Substitutions in a nanobody against a YCII-related protein

The target is a bacterial YCII-related domain-containing protein: MFVVLIHYTKPLAEVDLHKPAHSAYLDQFYANKTMIVSGRRVDGRGGVLIANIASRAELDKLIASDPYKLNGVAEYEVIDFHPGKYAQEFGAFIHATPVINELRPDTPIPGGDVGTTSR

The starting nanobody is: DVQLVESGGGLVQPGGSLRLSCAASESIDDWEPLAWYRQGPGEQRELVAVIFFLGGTYYADSVKGRFTISRDNAKNMVYLLMSNLRPEDTAVYYCNRYVKGPWGQGTQVTVSS

Backbone model:
């Protein structure tokens, strides 16, 4: 599962010229549940995407076709993680197979795994 | 190396319809967004419509509800169906990959009574 951090590289006014195209681009991935959630960062300097897509290679193609990427107004940072724990309602985005915890970090994380990726 | 050739332009009366076609010289990567642009007399080239791989579409406000973009990946074709044409739609229309050049010759659409 992927967290994608979008970092704007142009003024917000220039980024927002491409926002309608970017929104239309994202809508097609919500329809097939590839995109879980997306939103503008609270600091206004970028956005966050959370995607359940089959591979990093497919995610890279998704990013490469983004109007923000193609117009050169954003850069992207990708975090690949294994969802070890999740709220029951989030299960609609997880495989039907049991969650495997073998790749989870051994280091304890204050506040648990469920709340750390939503912000 | 991929060439895109526009066709289907012409002279049409206000309220009329035209269908523009765009033929690619070879297969385009399925993830590549495809677009129609236009350039009116003395104007900058502007985006008209975009079609994404999964069929998502974007339209400029000036054409929304009147124009329809579509693609046929099996035929390497992109289309723009233009309805309820207005004099301000008079332009050279270009097909391309979204945001990419180089530009083809385009096809002239002239809306005049």
């Amino acid at each position: 599962m992927f967290v994608v951090l979008i970092h704007y590289t142009k003024p917000l006014a220039e980024v927002d010229l491409h926002k309608p195209a970017h929104s239309a681009y994202l809508d097609q991935f919500y329809a097939n549940k590839t995109m879980i959630v997306s939103g503008r960062r609270v600091d206004g300097r970028g956005g966050v995407l959370i995607a359940n897509i089959a591979s990093r290679a497919e995610l890279d193609k998704l990013i490469a076709s983004d109007p923000y990427k193609l117009n050169g107004v954003a850069e992207y940072e990708v975090i690949d993680f294994h969802p070890g724990k999740y709220a029951q309602e989030f299960g609609a985005f997880i495989h039907a197979t049991p969650v495997i915890n073998e790749l989870r970090p051994d280091t304890p994380i204050p506040g648990g795994d469920v709340g750390t990726t939503s912000r | 190396d991929v060439q895109l050739v526009e066709s289907g332009g012409g002279l049409v009366q206000p309220g009329g319809s035209l269908r523009l076609s765009c033929a690619a010289s070879e297969s385009i990567d399925d993830w590549e967004p495809l677009a129609w642009y236009r350039q009116g007399p003395g104007e900058q080239r502007e985006l008209v419509a975009v079609i994404f791989f999964l069929g998502g579409t974007y339209y400029a406000d000036s054409v929304k509800g009147r124009f329809t973009i579509s693609r046929d990946n099996a035929k390497n074709m992109v289309y723009l169906l233009m309805s309820n044409l207005r004099p301000e739609d008079t332009a050279v229309y270009y097909c391309n990959r979204y945001v990419k050049g180089p530009w083809g010759q385009g096809t002239q659409v002239t809306v005049s009574s």

All structures and binding outcomes here are computed, not measured. Residues are numbered sequentially along each chain, without an antibody numbering scheme.

The nanobody sits against the target's helices. In CDR1, W31 rests on target K61 and L62, and P33 on target S65 and L70. CDR2 covers target residues between P20 and F29, while CDR3 meets target P67, L70 and N71. Each step alters the template, the best design so far. Substituted residues are always the binder's.

Problem 1. G55 and G56 graze target Q28, and Y58 lies on target P20 and A21. What do G55L, G56P and Y58F do?

Solution. Predicted binding is greatly reduced, and no reliable pose emerges. Leucine and proline may deny the loop backbone shapes that glycine allows.

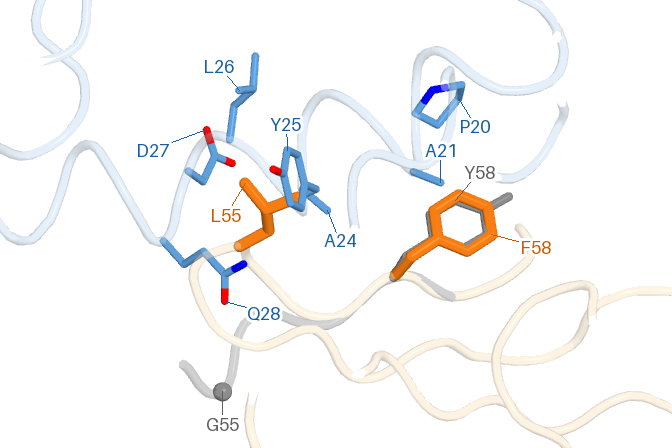
G55L and Y58F near target P20, A21 and Q28, with old side chains gray, new ones orange and target residues blue. In every panel, a dashed line is a polar contact in that particular model; a bond that most other predictions lack is treated as absent in the text.

Problem 2. P33 contacts target S65 and L70; F52, target A24, Y25, Q28 and P67; and L54, target Q28 and F29. How do P33V, F52Y and L54I fare?

Solution. Predicted binding is sharply reduced, leaving the pose uncertain. These snug sites may reject even an added hydroxyl or a shifted branch.

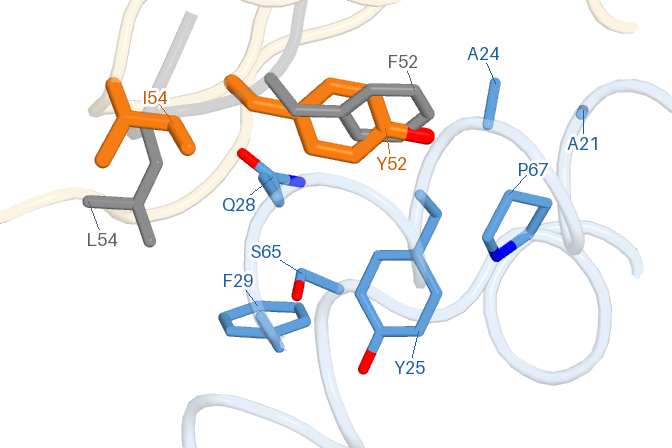
F52Y and L54I beside target Y25, Q28 and F29.

Problem 3. L54 hydrogen-bonds to target Q28 through its backbone. Y98 rests on target P67 and L70 and hydrogen-bonds to N71. What follows from L54Y and Y98R?

Solution. The nanobody finds no dependable placement, and predicted binding is greatly reduced. Arginine may be a poor replacement for a ring on nonpolar partners.

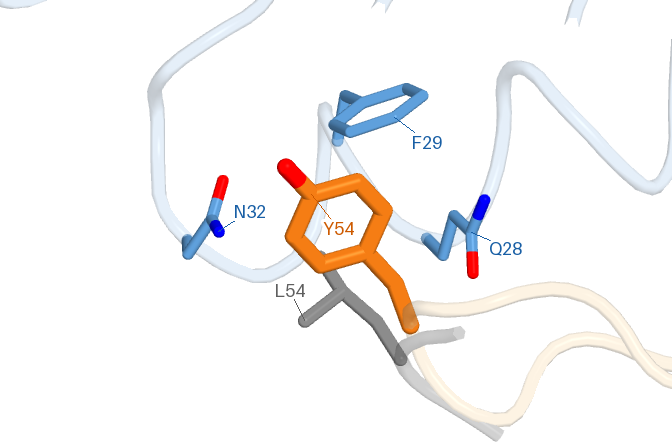
L54Y near target Q28, F29 and N32.

Problem 4. F53 only brushes target Q28, while V99 lies against target L70 and N71. What about F53V with V99T?

Solution. Predicted binding is improved, and this becomes the template. The pose shifts: V53 meets target F29 and makes a backbone hydrogen bond to R104, while T99 hydrogen-bonds to the backbone of target L70. Binder D30 gains a salt bridge to R104, and binder W31 gains contact with target I100 and a backbone hydrogen bond to S65. The smaller valine and threonine's hydroxyl may both allow closer seating.

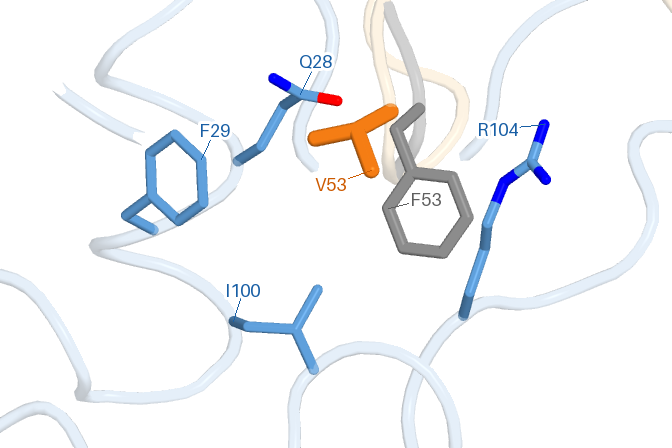
F53V near target F29, I100 and R104.

Problem 5. The backbone of G56 now hydrogen-bonds to target Q28, and Y58 still covers target P20 and A21. How do G56M and Y58S compare?

Solution. Predicted binding is much reduced, with no trustworthy pose. Methionine may crowd the turn, and serine offers little packing surface.

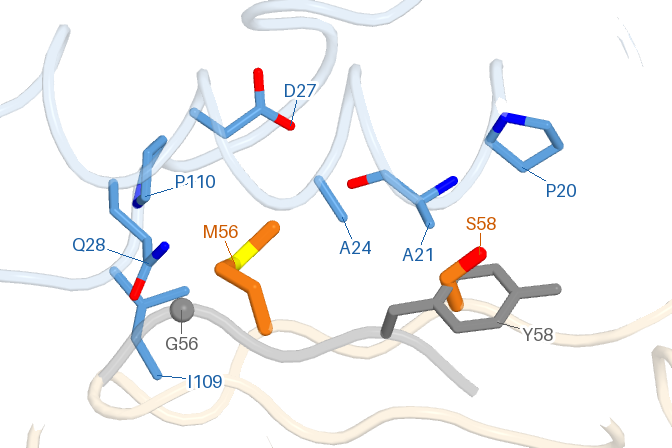
G56M and Y58S near target P20, A21 and Q28.

Problem 6. D30 pairs with target R104, V53 touches target F29 and R104, and T99 bonds to target L70. What happens with D30E, V53F and T99V?

Solution. Predicted binding is reduced. E30 keeps the salt bridge, but the pose moves, F53 lies on target I100 and R104, and the hydrogen bonds from binder positions 31, 53 and 99 disappear. Undoing step 4 plausibly explains this, though D30E may contribute.

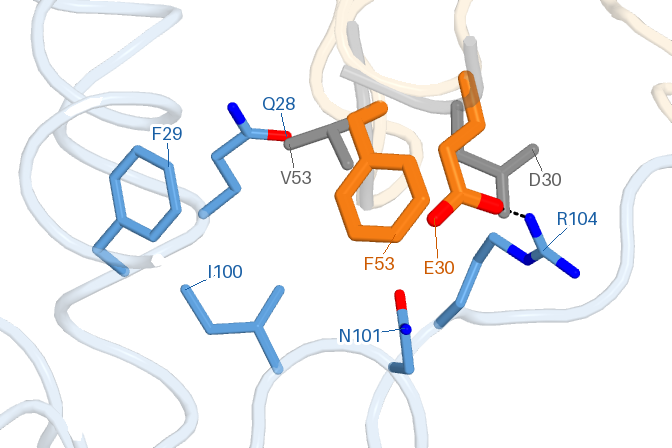
V53F and D30E near target I100 and R104.

Problem 7. I51 has no lasting target contact, whereas Y58 sits on target P20 and A21. What do I51L and Y58W bring?

Solution. Predicted binding is strongly reduced and the placement is unresolved. Tryptophan may be too bulky here, or leucine may disturb the loop's base.

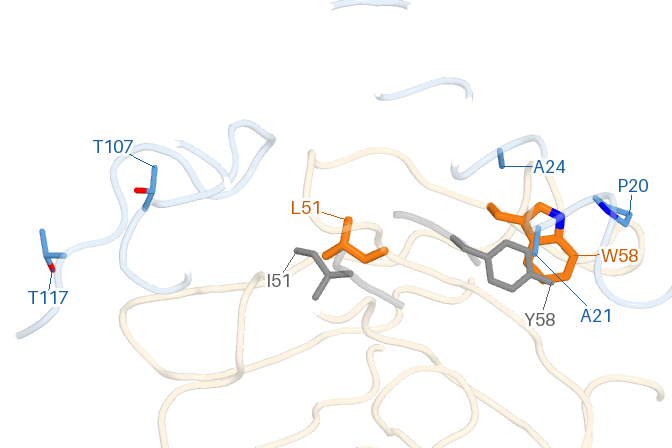
Y58W and I51L, with target P20, A21 and A24.

Problem 8. V53 contacts target F29 and R104; L54, target Q28, F29, I100 and R104; and G56, target Q28. What is the effect of V53Y, L54I and G56N?

Solution. No convincing pose remains, and predicted binding is greatly reduced. Added bulk and branching probably distort this closely fitted turn.

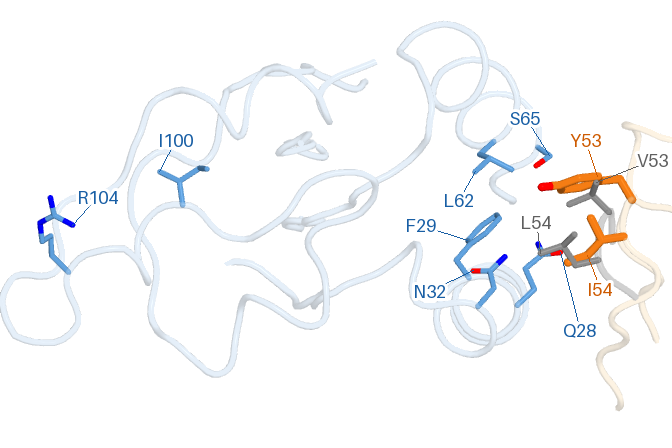
L54I and V53Y near target Q28, F29 and R104.

Problem 9. W31 nestles among target F29, K61, L62 and I100. Y58 covers target P20 and A21, and Y59 makes no regular contact. How do W31R, Y58M and Y59L perform?

Solution. Predicted binding is heavily reduced, without a settled pose. One likely cost is putting a positive charge among nonpolar groups and beside K61.

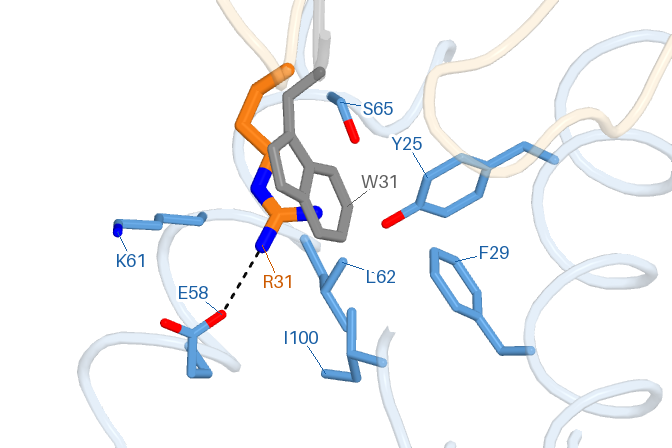
W31R near target F29, K61, L62 and I100.

Problem 10. W31 and L54 both contact target F29 and I100, while T57 skims target A24. What comes of W31V, L54H and T57Q?

Solution. Predicted binding is greatly reduced, and the pose cannot be trusted. Small valine and polar histidine may leave this hydrophobic patch poorly covered.

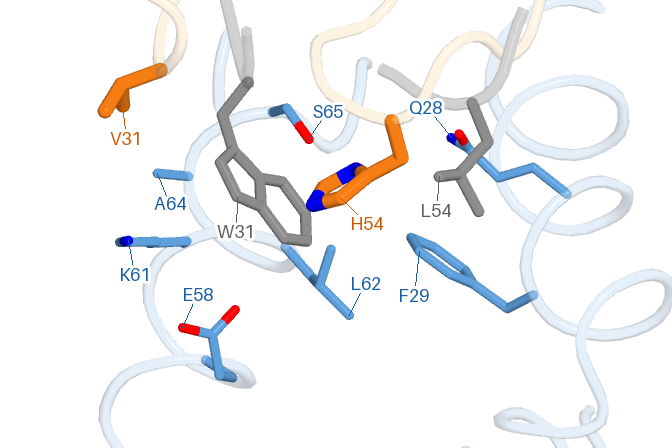
L54H and W31V near target Q28, F29 and L62.

Problem 11. L34 makes no persistent target contact, and L54 touches target Q28, F29, I100 and R104. What do L34M and L54M do?

Solution. The pair becomes the template, as predicted binding is improved. In a shifted pose, M54 keeps Q28 and F29, M34 stays off the target, and binder D30 loses its salt bridge. Flexible methionine may fit better, but the contacts show no clear gain.

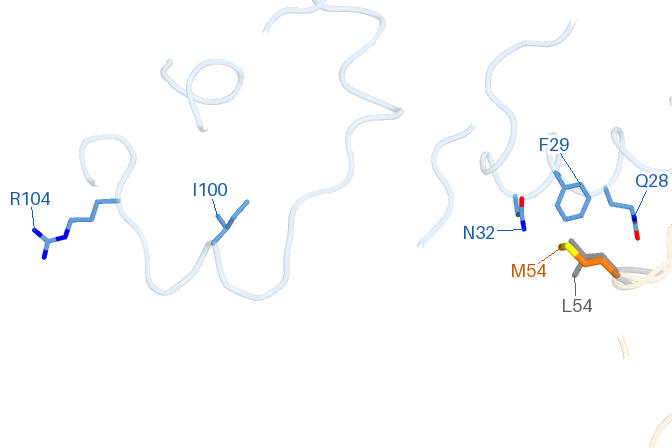
L54M near target Q28, F29 and I100.

Problem 12. D30 and G101 lack stable target contacts, and Y58 rests on target P20 and A21. How do D30S, Y58H and G101T fare?

Solution. Predicted binding is improved, and all three carry forward. H58 keeps the same partners, S30 and T101 stay clear, and a pose shift brings binder M54 onto target I100. The smaller ring may ease that shift, though its share is unknown.

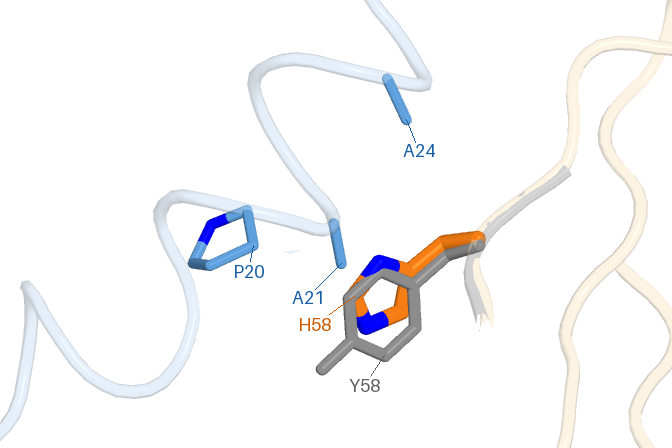
Y58H beside target P20, A21 and A24.

Problem 13. F52 lies among target A24, Y25, Q28 and P67, and the backbone of G55 now bonds to Q28. What about F52L with G55T?

Solution. Predicted binding is sharply reduced, with no credible placement. Leucine may underfill the ring's site, and branched threonine may strain the turn.

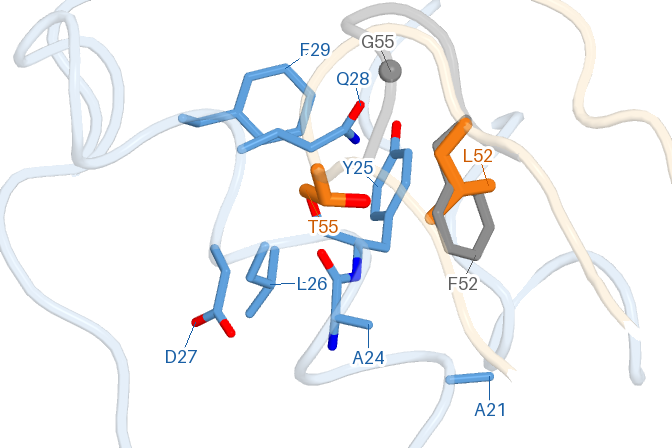
F52L and G55T near target A24, Y25 and Q28.

Problem 14. F52 and Y98 share target P67, and Y98 hydrogen-bonds to target N71. What follows from F52P and Y98F?

Solution. The pose becomes doubtful and predicted binding is greatly reduced. Phenylalanine lacks the hydroxyl that probably reaches N71, and proline removes an aromatic ring; either could matter.

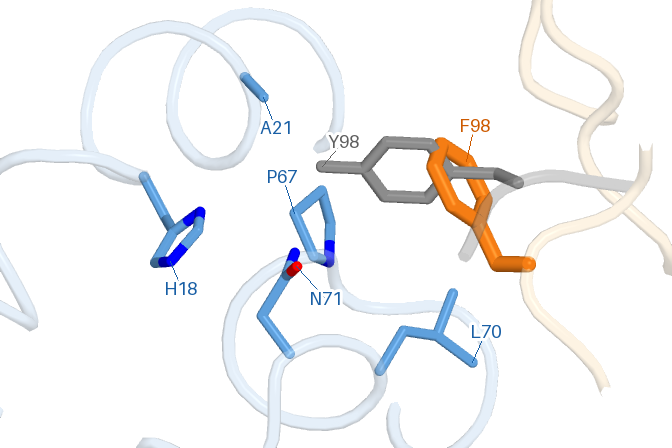
Y98F near target P67, L70 and N71.

Problem 15. S30 has no consistent target contact, while G56 bonds to target Q28 through its backbone. How do S30Y and G56S compare?

Solution. Predicted binding is reduced. Y30 reaches target E102 and S56 hydrogen-bonds to the backbone of target A24, but binder positions 55 and 56 both lose their bonds to Q28. The new contacts apparently do not repay that loss.

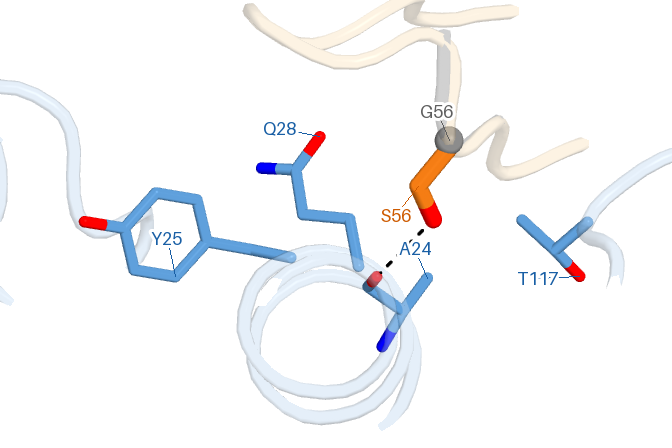
G56S near target A24, Y25 and Q28.

Problem 16. P33 rests on target S65 and L70, and G55 bonds to target Q28. What happens with P33M and G55P?

Solution. Predicted binding is much reduced, and no clear pose is found. Proline has no backbone NH to donate, and methionine may overfill a compact site.

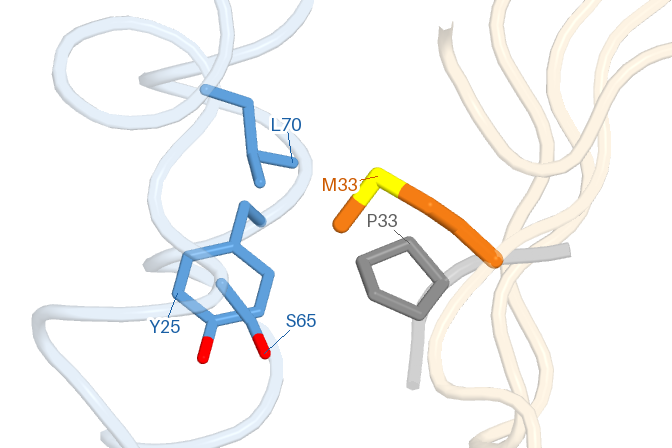
P33M near target Y25, S65 and L70.

Problem 17. V53 touches target F29, H58 target P20 and A21, and T99 target L70. What do V53P, H58Y and T99G do?

Solution. Predicted binding is greatly reduced. The pose shifts, P53 moves onto target S65, Y58 adds target A24, and G99 scarcely reaches L70. Binder W31 and G55 lose their backbone hydrogen bonds, perhaps because proline reshapes the loop and glycine removes support.

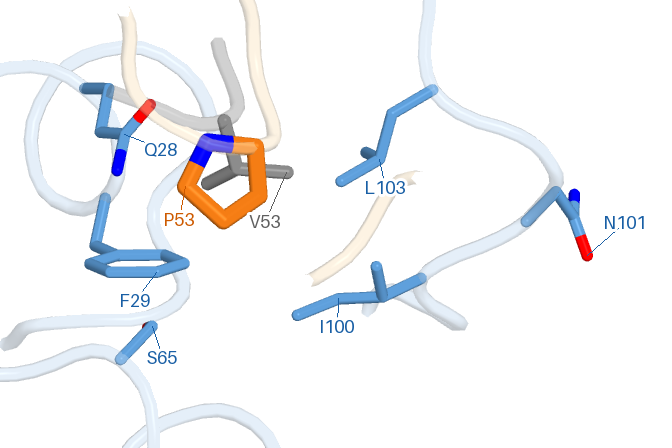
V53P near target F29, S65 and I100.

The best design is the template from step 12, carrying D30S, L34M, F53V, L54M, Y58H, V99T and G101T. Its predicted binding is greatly improved over the start, with a confidently modelled interface: DVQLVESGGGLVQPGGSLRLSCAASESIDSWEPMAWYRQGPGEQRELVAVIFVMGGTHYADSVKGRFTISRDNAKNMVYLLMSNLRPEDTAVYYCNRYTKTPWGQGTQVTVSS

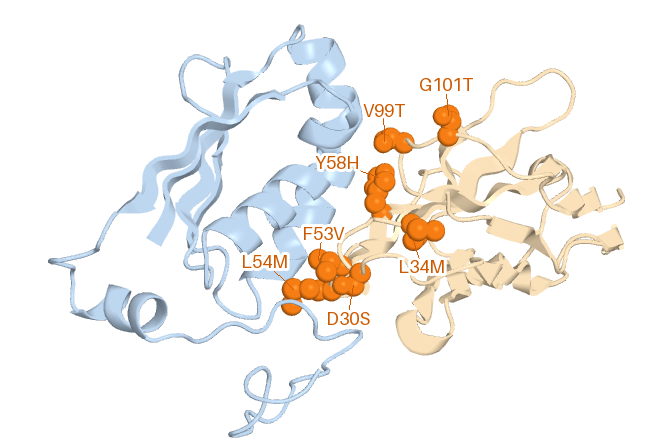
The final complex, with the target pale blue, the binder pale orange and side chains changed from the start as orange spheres.

Since substitutions always came in groups, each position's preference is an inference. For this target, the predictions favor nonpolar packing supported by backbone hydrogen bonds. They favor a large aromatic at binder W31, compact V53 and flexible M54 around target F29, and a phenyl ring at binder F52 against target A24, Y25 and P67. Target L70 suits compact P33, small polar T99 and aromatic Y98, which also bonds to target N71. A modest ring, H58, covers target P20 and A21, and glycines at binder 55 and 56 present their backbones to target Q28.

The predictions disfavor side chains on those glycines, proline within CDR2, rings at 53 or 54, and replacing W31, P33, F52 or Y98. The salt bridge to target R104 appears dispensable.